Designing a helical minibinder against a Hydnum rufescens DRBM domain

The target is a DRBM domain-containing protein from Hydnum rufescens UP504, possibly just one domain of it: MSSSSTPSPAVVAARSHTRLLNNVLQSNRQDLGWKEELVEVSHKPQSIYWNVTAVVDGDPMGSGSAPKLRVAKDRAARETLILLGKIEE

The starting design is an 88-residue minibinder: LSERQRRALREFERYMEREFERMERYLRRERERLRRQGLSSEEVDEEIEDLKSGFMMRKFAKMKRIERKHGGSDAFEELFMRFWRRLR

Predicted complex (target, then binder):
């Protein structure tokens, strides 16, 4: 059997929370935006990180933080999916 | 803002404009290189985002050093965020 068939929702969720969130919101015809900011704490190199909040139809939703933007966005997306009841904590 | 802070802010803005011109040229070349390597459009976009975010993190560190030397202000943060919004 070819593996080209549509993957299950569980497989999609395991790949990326950002991808899943985008798919969910597109199917609901909702807009996805991001608020990203950099933060420095204690004037140390290891204290610089991204704060990211997912914004759904202009409303701030889940947030995440990490030294890498892609990770911070994934964390914000995961929290948003939990708030939307699409995945469990 | 003090005169010293205004001067530092103008210098930072000119620095950022020069750095952005260079970074934009670099990103165009890198995007082409990645496509020739066979990466999908999605994979290229992910790599470019990582380069953009790393670049901005280094510039944020420089901005914070300038703020420590001359005094911080919302004007520096606002200017920095204008550059990020252009780049992302």
């Amino acid at each position: 059997m070819s593996s080209s068939s549509t993957p299950s929702p569980a497989v999609v969720a395991a790949r990326s929370h950002t991808r899943l969130l985008n798919n969910v919101l597109q199917s609901n015809r909702q807009d996805l935006g991001w608020k990203e900011e950099l933060v420095e704490v204690s004037h140390k190199p290891q204290s610089i990180y991204w704060n990211v909040t997912a914004v759904v139809d202009g409303d701030p939703m889940g947030s995440g933080s990490a030294p890498k933007l892609r990770v911070a966005k994934d964390r914000a997306a995961r929290e948003t999916l939990i708030l939307l009841g699409k995945i469990e904590e | 803002l003090s005169e010293r802070q205004r001067r530092a802010l103008r210098e930072f803005e000119r620095y950022m404009e020069r750095e952005f011109e260079r970074m934009e040229r670099y990103l165009r070349r890198e995007r082409e290189r990645l496509r020739r390597q066979g990466l999908s459009s999605e994979e290229v976009d992910e790599e470019i985002e990582d380069l953009k975010s790393g670049f901005m993190m280094r510039k944020f560190a420089k901005m914070k050093r300038i703020e420590r030397k001359h005094g911080g202000s919302d004007a520096f943060e606002e200017l920095f965020m204008r550059f990020w919004r252009r780049l992302r």

The binder's second and third helices lie across target strands carrying E36, L38, V39, E40, I48 and W50. Alongside are the target's helical residues R19, L69, R70 and K73 and its loop residues H43, Q46 and K68. Every structure and effect described here comes from prediction, not measurement. Substitutions are always in the binder, and each mutant is compared with the parent, the best design so far.

The first mutant combines D50→S and F60→Y. In the parent, D50 forms a salt bridge with target R70, and F60 rests on target L38, V39, E40 and I48. The calculation strongly disfavors the pair and finds no reliable pose. Losing the salt bridge is a plausible cause, but the two substitutions cannot be separated here.

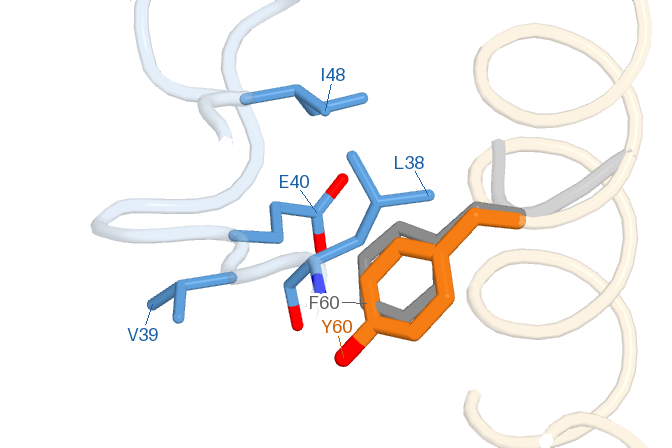
F60→Y is overlaid on the parent's pose beside target L38, V39, E40 and I48, with the old side chain gray, the new one orange and target residues blue. Only one of the repeated predictions is pictured each time, with dashes for its possible hydrogen bonds; the description keeps to bonds found in a majority of the models.

F60→H puts a smaller, more polar ring on the same strand surface. Predicted affinity is about unchanged. The histidine packs only against target L38, but binder A61 and R65 gain hydrogen bonds to target Q46, and M57 meets target Y49, which may compensate.

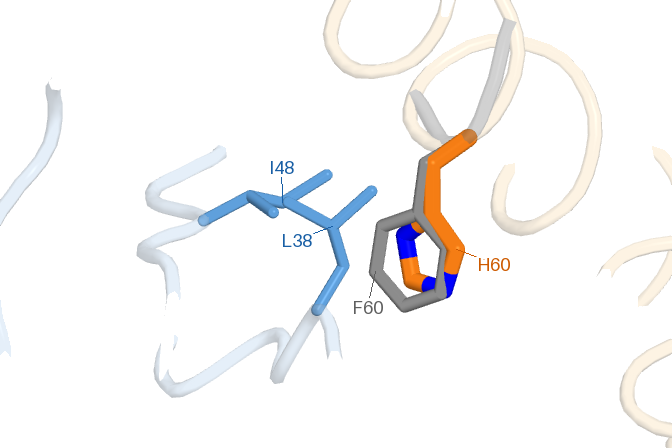
F60→H is shown with target L38 and I48.

K64→R replaces a lysine that leans on target E40. This mutant is predicted to bind worse. The arginine keeps that contact and adds a salt bridge to E40, so the contacts do not explain the loss.

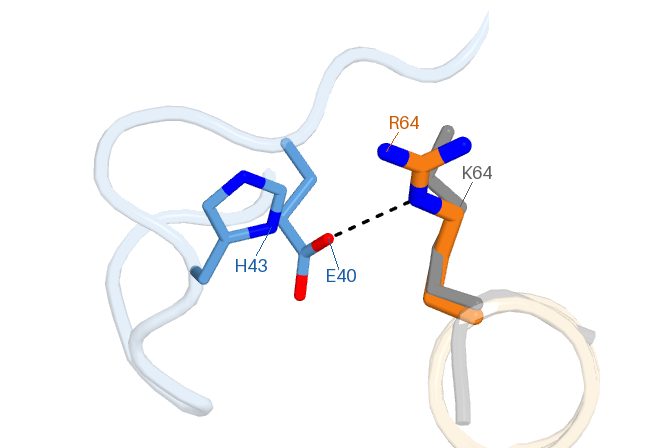
K64→R is shown with target E40 and H43.

W84→V removes a third-helix tryptophan that hydrogen-bonds to target E36 and packs against E36, W50 and L69. Predicted affinity is far lower. Valine makes no lasting contact, probably because it lacks both the reach of the indole ring and its hydrogen-bond donor.

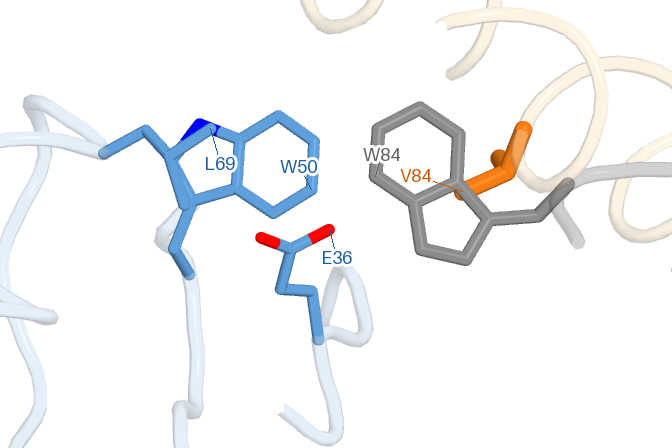
W84→V is shown with target E36, W50 and L69.

M56→F alters a residue lying against target W50. The result is expected to be a weaker binder. Phenylalanine leaves W50 and only grazes target L38, suggesting that a rigid ring fits here less well than a flexible chain.

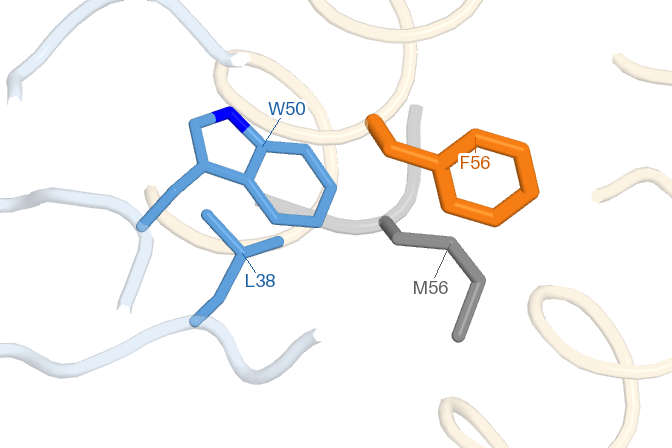
M56→F is shown with target L38 and W50.

E49→K, D50→M and R68→Y come together. The original residues form salt bridges with target K73, R70 and E40, respectively; E49 also touches target L69, and R68 target H43. The combination is predicted to destabilize the complex greatly, and no dependable pose emerges. Removing these charge pairs and placing a lysine near target K73 could each contribute.

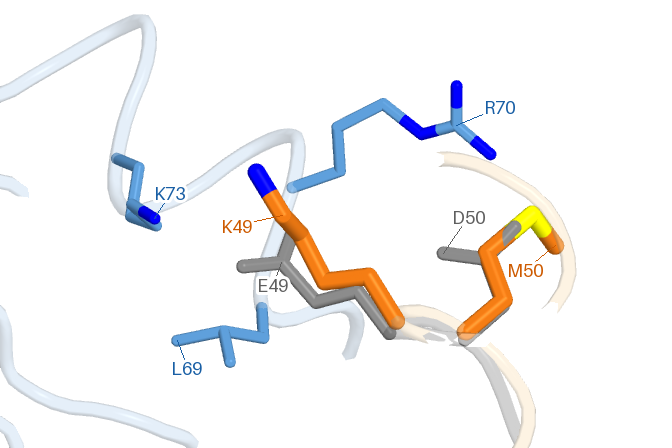
D50→M and E49→K are overlaid on the parent's pose near target L69, R70 and K73.

E46→A trims a glutamate that pairs with target R19 and R70. The calculation is essentially indifferent. Alanine still packs against R70, and the salt bridges appear dispensable, perhaps because binder E42 and D50 can serve the same arginines.

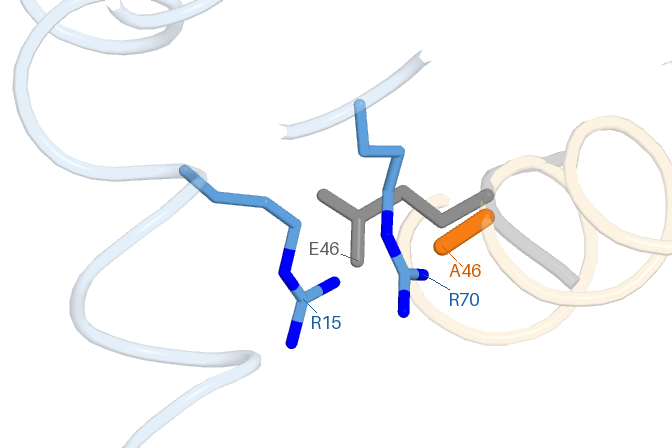
E46→A is shown with target R15 and R70.

S53→W is paired with K64→R. The serine sits against target W50 and L69, and the lysine against target E40. Predicted binding is much worse, with no trustworthy pose. Tryptophan may be too large for the serine's space, although K64→R is already unfavorable alone.

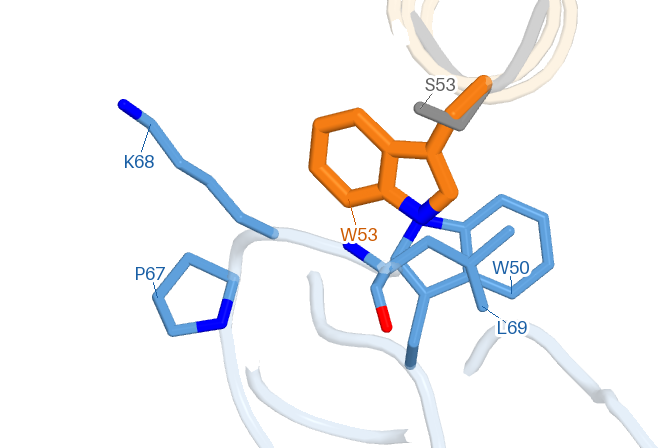
S53→W is overlaid on the parent's pose among target W50, P67, K68 and L69.

Another mutant joins S53→F and K64→R with A61→W, which replaces an alanine just brushing target I48. It is strongly disfavored by the calculation. Again the binder cannot be placed with confidence. Crowding at position 53 would fit both mutants that put a ring there, but neither isolates it.

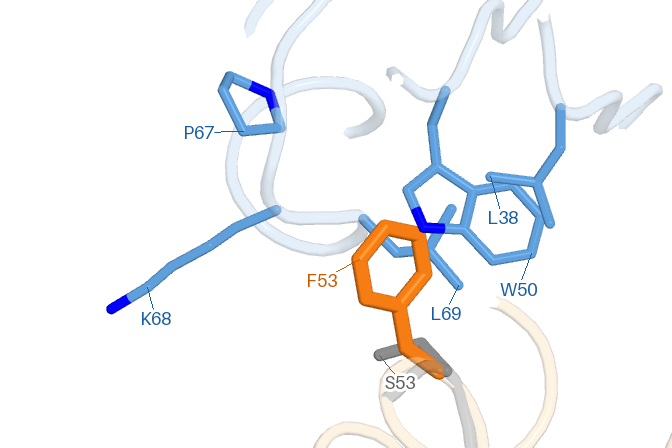
S53→F is overlaid on the parent's pose among target L38, W50, P67, K68 and L69.

G54→D adds a side chain where the second helix has no persistent target contact. Predicted affinity is higher, and this mutant becomes the parent. The aspartate forms a salt bridge with target K68, and binder E47 now pairs with target R70, while M56 leaves target W50. The extra negative charge likely suits this basic patch, and replacing glycine may also steady the helix.

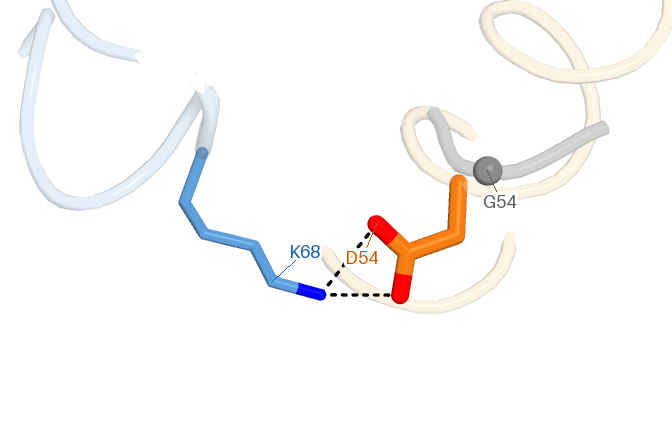
G54→D is shown with target K68.

E46→I and R68→H are made together. In this parent, E46 pairs with target R19 and R70, while R68 pairs with target E40 and hydrogen-bonds to target Q46. Predicted affinity hardly moves, so the parent stays. Isoleucine only skims R70, histidine only skims E40, and binder E47 loses its bridge to R70. These charge pairs seem to contribute little.

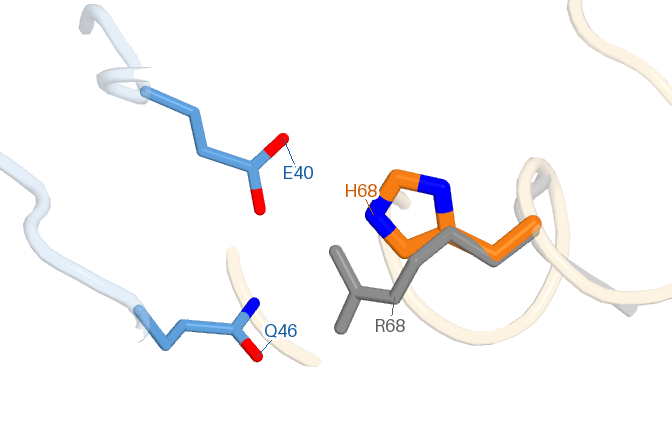
R68→H is shown with target E40 and Q46.

The next mutant carries E43→A, F60→L and M81→Y. E43 and M81 lightly touch target R19 and E36, respectively, while F60 spans target L38, V39, E40 and I48. It is expected to be a much weaker binder. Alanine makes no steady contact, leucine reaches only L38 and I48, and tyrosine meets target E37 and hydrogen-bonds to the L38 backbone. Binder E46 and E47 lose their bridges to target R70. Reduced coverage at position 60 may matter, but histidine is tolerated there with less, so the cause remains unclear.

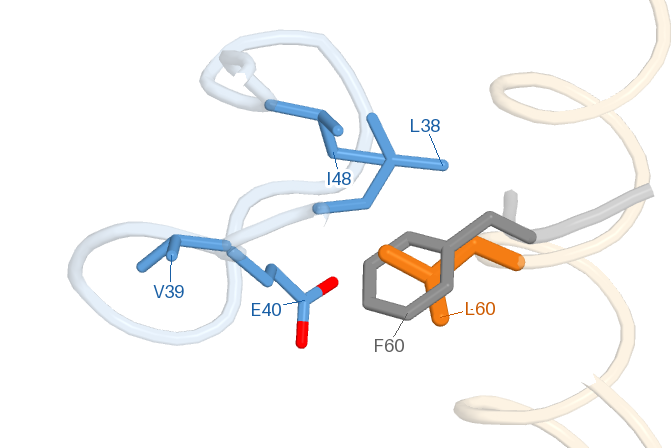
F60→L is shown with target L38, V39, E40 and I48.

V44→T, M57→A and F60→Y form another trio. V44 has no steady target contact, M57 lies on target L38, I48 and P67, and F60 covers its usual strand patch. The calculation favors this mutant, and it is the new parent. Tyrosine packs against target L38, V39 and I48 and hydrogen-bonds to the L38 backbone. T44 stays clear of the target, and A57 touches it only lightly. Binder A61 settles onto I48, and its backbone and R65 hydrogen-bond to target Q46, though W84 leaves target L69. A smaller residue at 57 may let the helix sit closer while tyrosine anchors it, but credit belongs to the set.

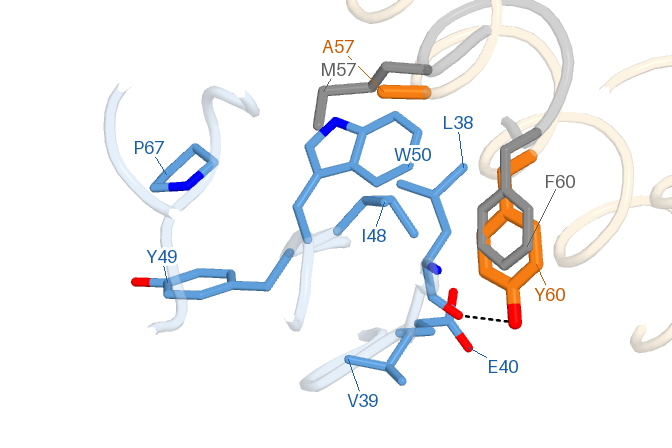
F60→Y and M57→A are shown with target L38, V39, E40, I48, Y49, W50 and P67.

D50→M, now alone, removes the aspartate paired with target R70. It is predicted to destabilize the complex severely, leaving no credible pose. Methionine cannot balance the arginine's charge. A need for that pairing would explain all the position 50 mutants, including the one with serine.

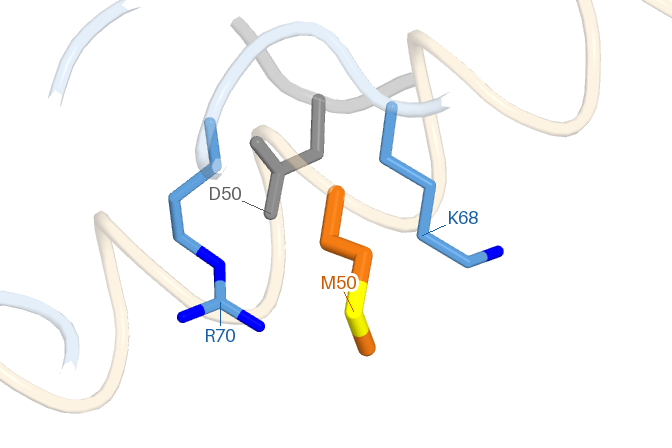
D50→M is overlaid on the parent's pose near target K68 and R70.

E46→K, A57→L and A61→G are combined next. E46 pairs with target R19, A57 grazes target L38, I48 and W50, and A61 packs on target I48 while its backbone bonds to target Q46. Predicted affinity drops sharply. Lysine lies against target R70, leucine packs on L38 and I48, glycine scarcely reaches I48, and both hydrogen bonds to Q46 disappear. Charge repulsion, renewed bulk and a more flexible helix could all contribute.

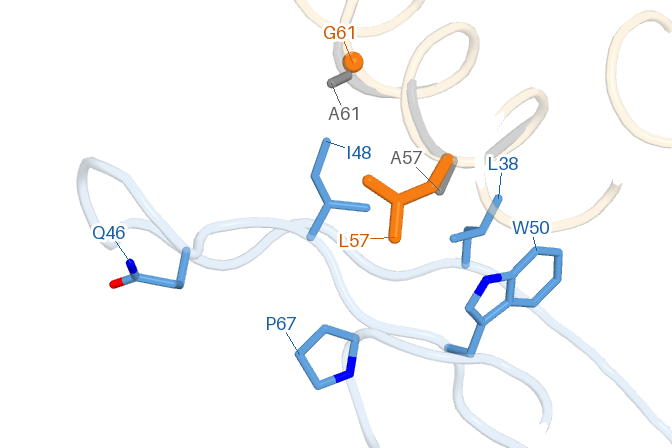
A57→L and A61→G are shown with target L38, Q46, I48, W50 and P67.

F20→V and M81→A shrink residues in the first and third helices, neither in steady contact with the target. This mutant is predicted to bind better and becomes the parent. The new side chains also stay off the target, but binder E42 gains a bridge to target R19 and W84 regains its hydrogen bond and packing with target E36, while R65 packs less on target Q46. The effect is presumably indirect, perhaps through repacking of the binder's helices.

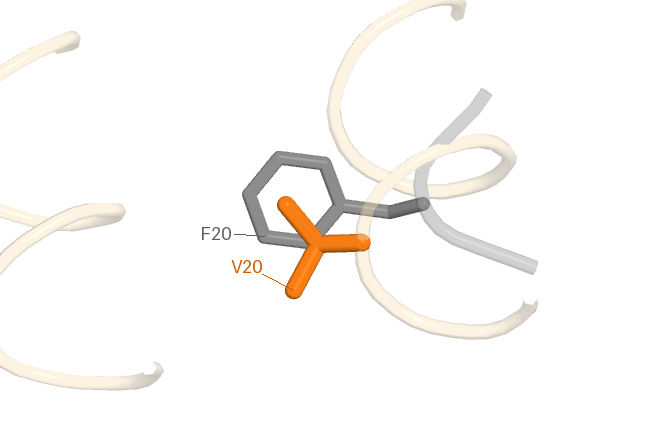
F20→V is shown with no target residue close enough to draw.

That mutant is the best design overall, carrying F20→V, V44→T, G54→D, M57→A, F60→Y and M81→A. It has a confidently modelled interface and is predicted to bind far better than the starting design: LSERQRRALREFERYMEREVERMERYLRRERERLRRQGLSSEETDEEIEDLKSDFMARKYAKMKRIERKHGGSDAFEELFARFWRRLR

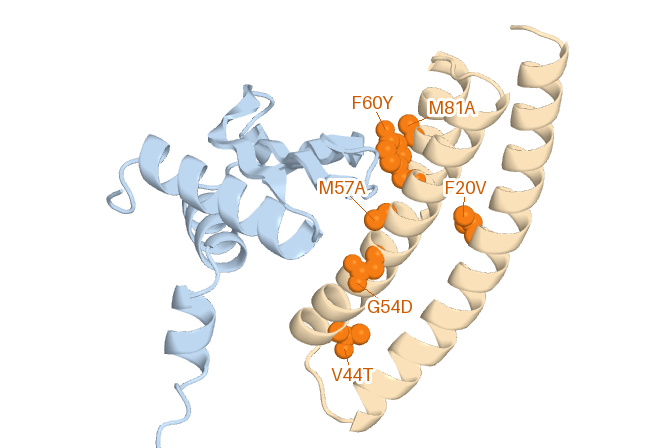
The final complex has the target in pale blue, the binder in pale orange and the substituted side chains as orange spheres.

The predictions favor an acidic second helix facing the target's basic patch, above all aspartate at binder position 50 for target R70, supported by aspartate at 54 for target K68. They favor tryptophan at 84 against target E36, W50 and L69, and a ring at 60 over target L38 and I48. The best design uses tyrosine there, bonded to the L38 backbone, with small side chains at 53, 57 and 61, although these preferences rest on combined substitutions. Binder positions 46 and 68 appear to tolerate losing their charge. The calculations argue against replacing D50 with a neutral residue, shrinking W84, or introducing phenylalanine at 56 or arginine at 64, and less conclusively against bulk at 53 or lysines facing the basic patch.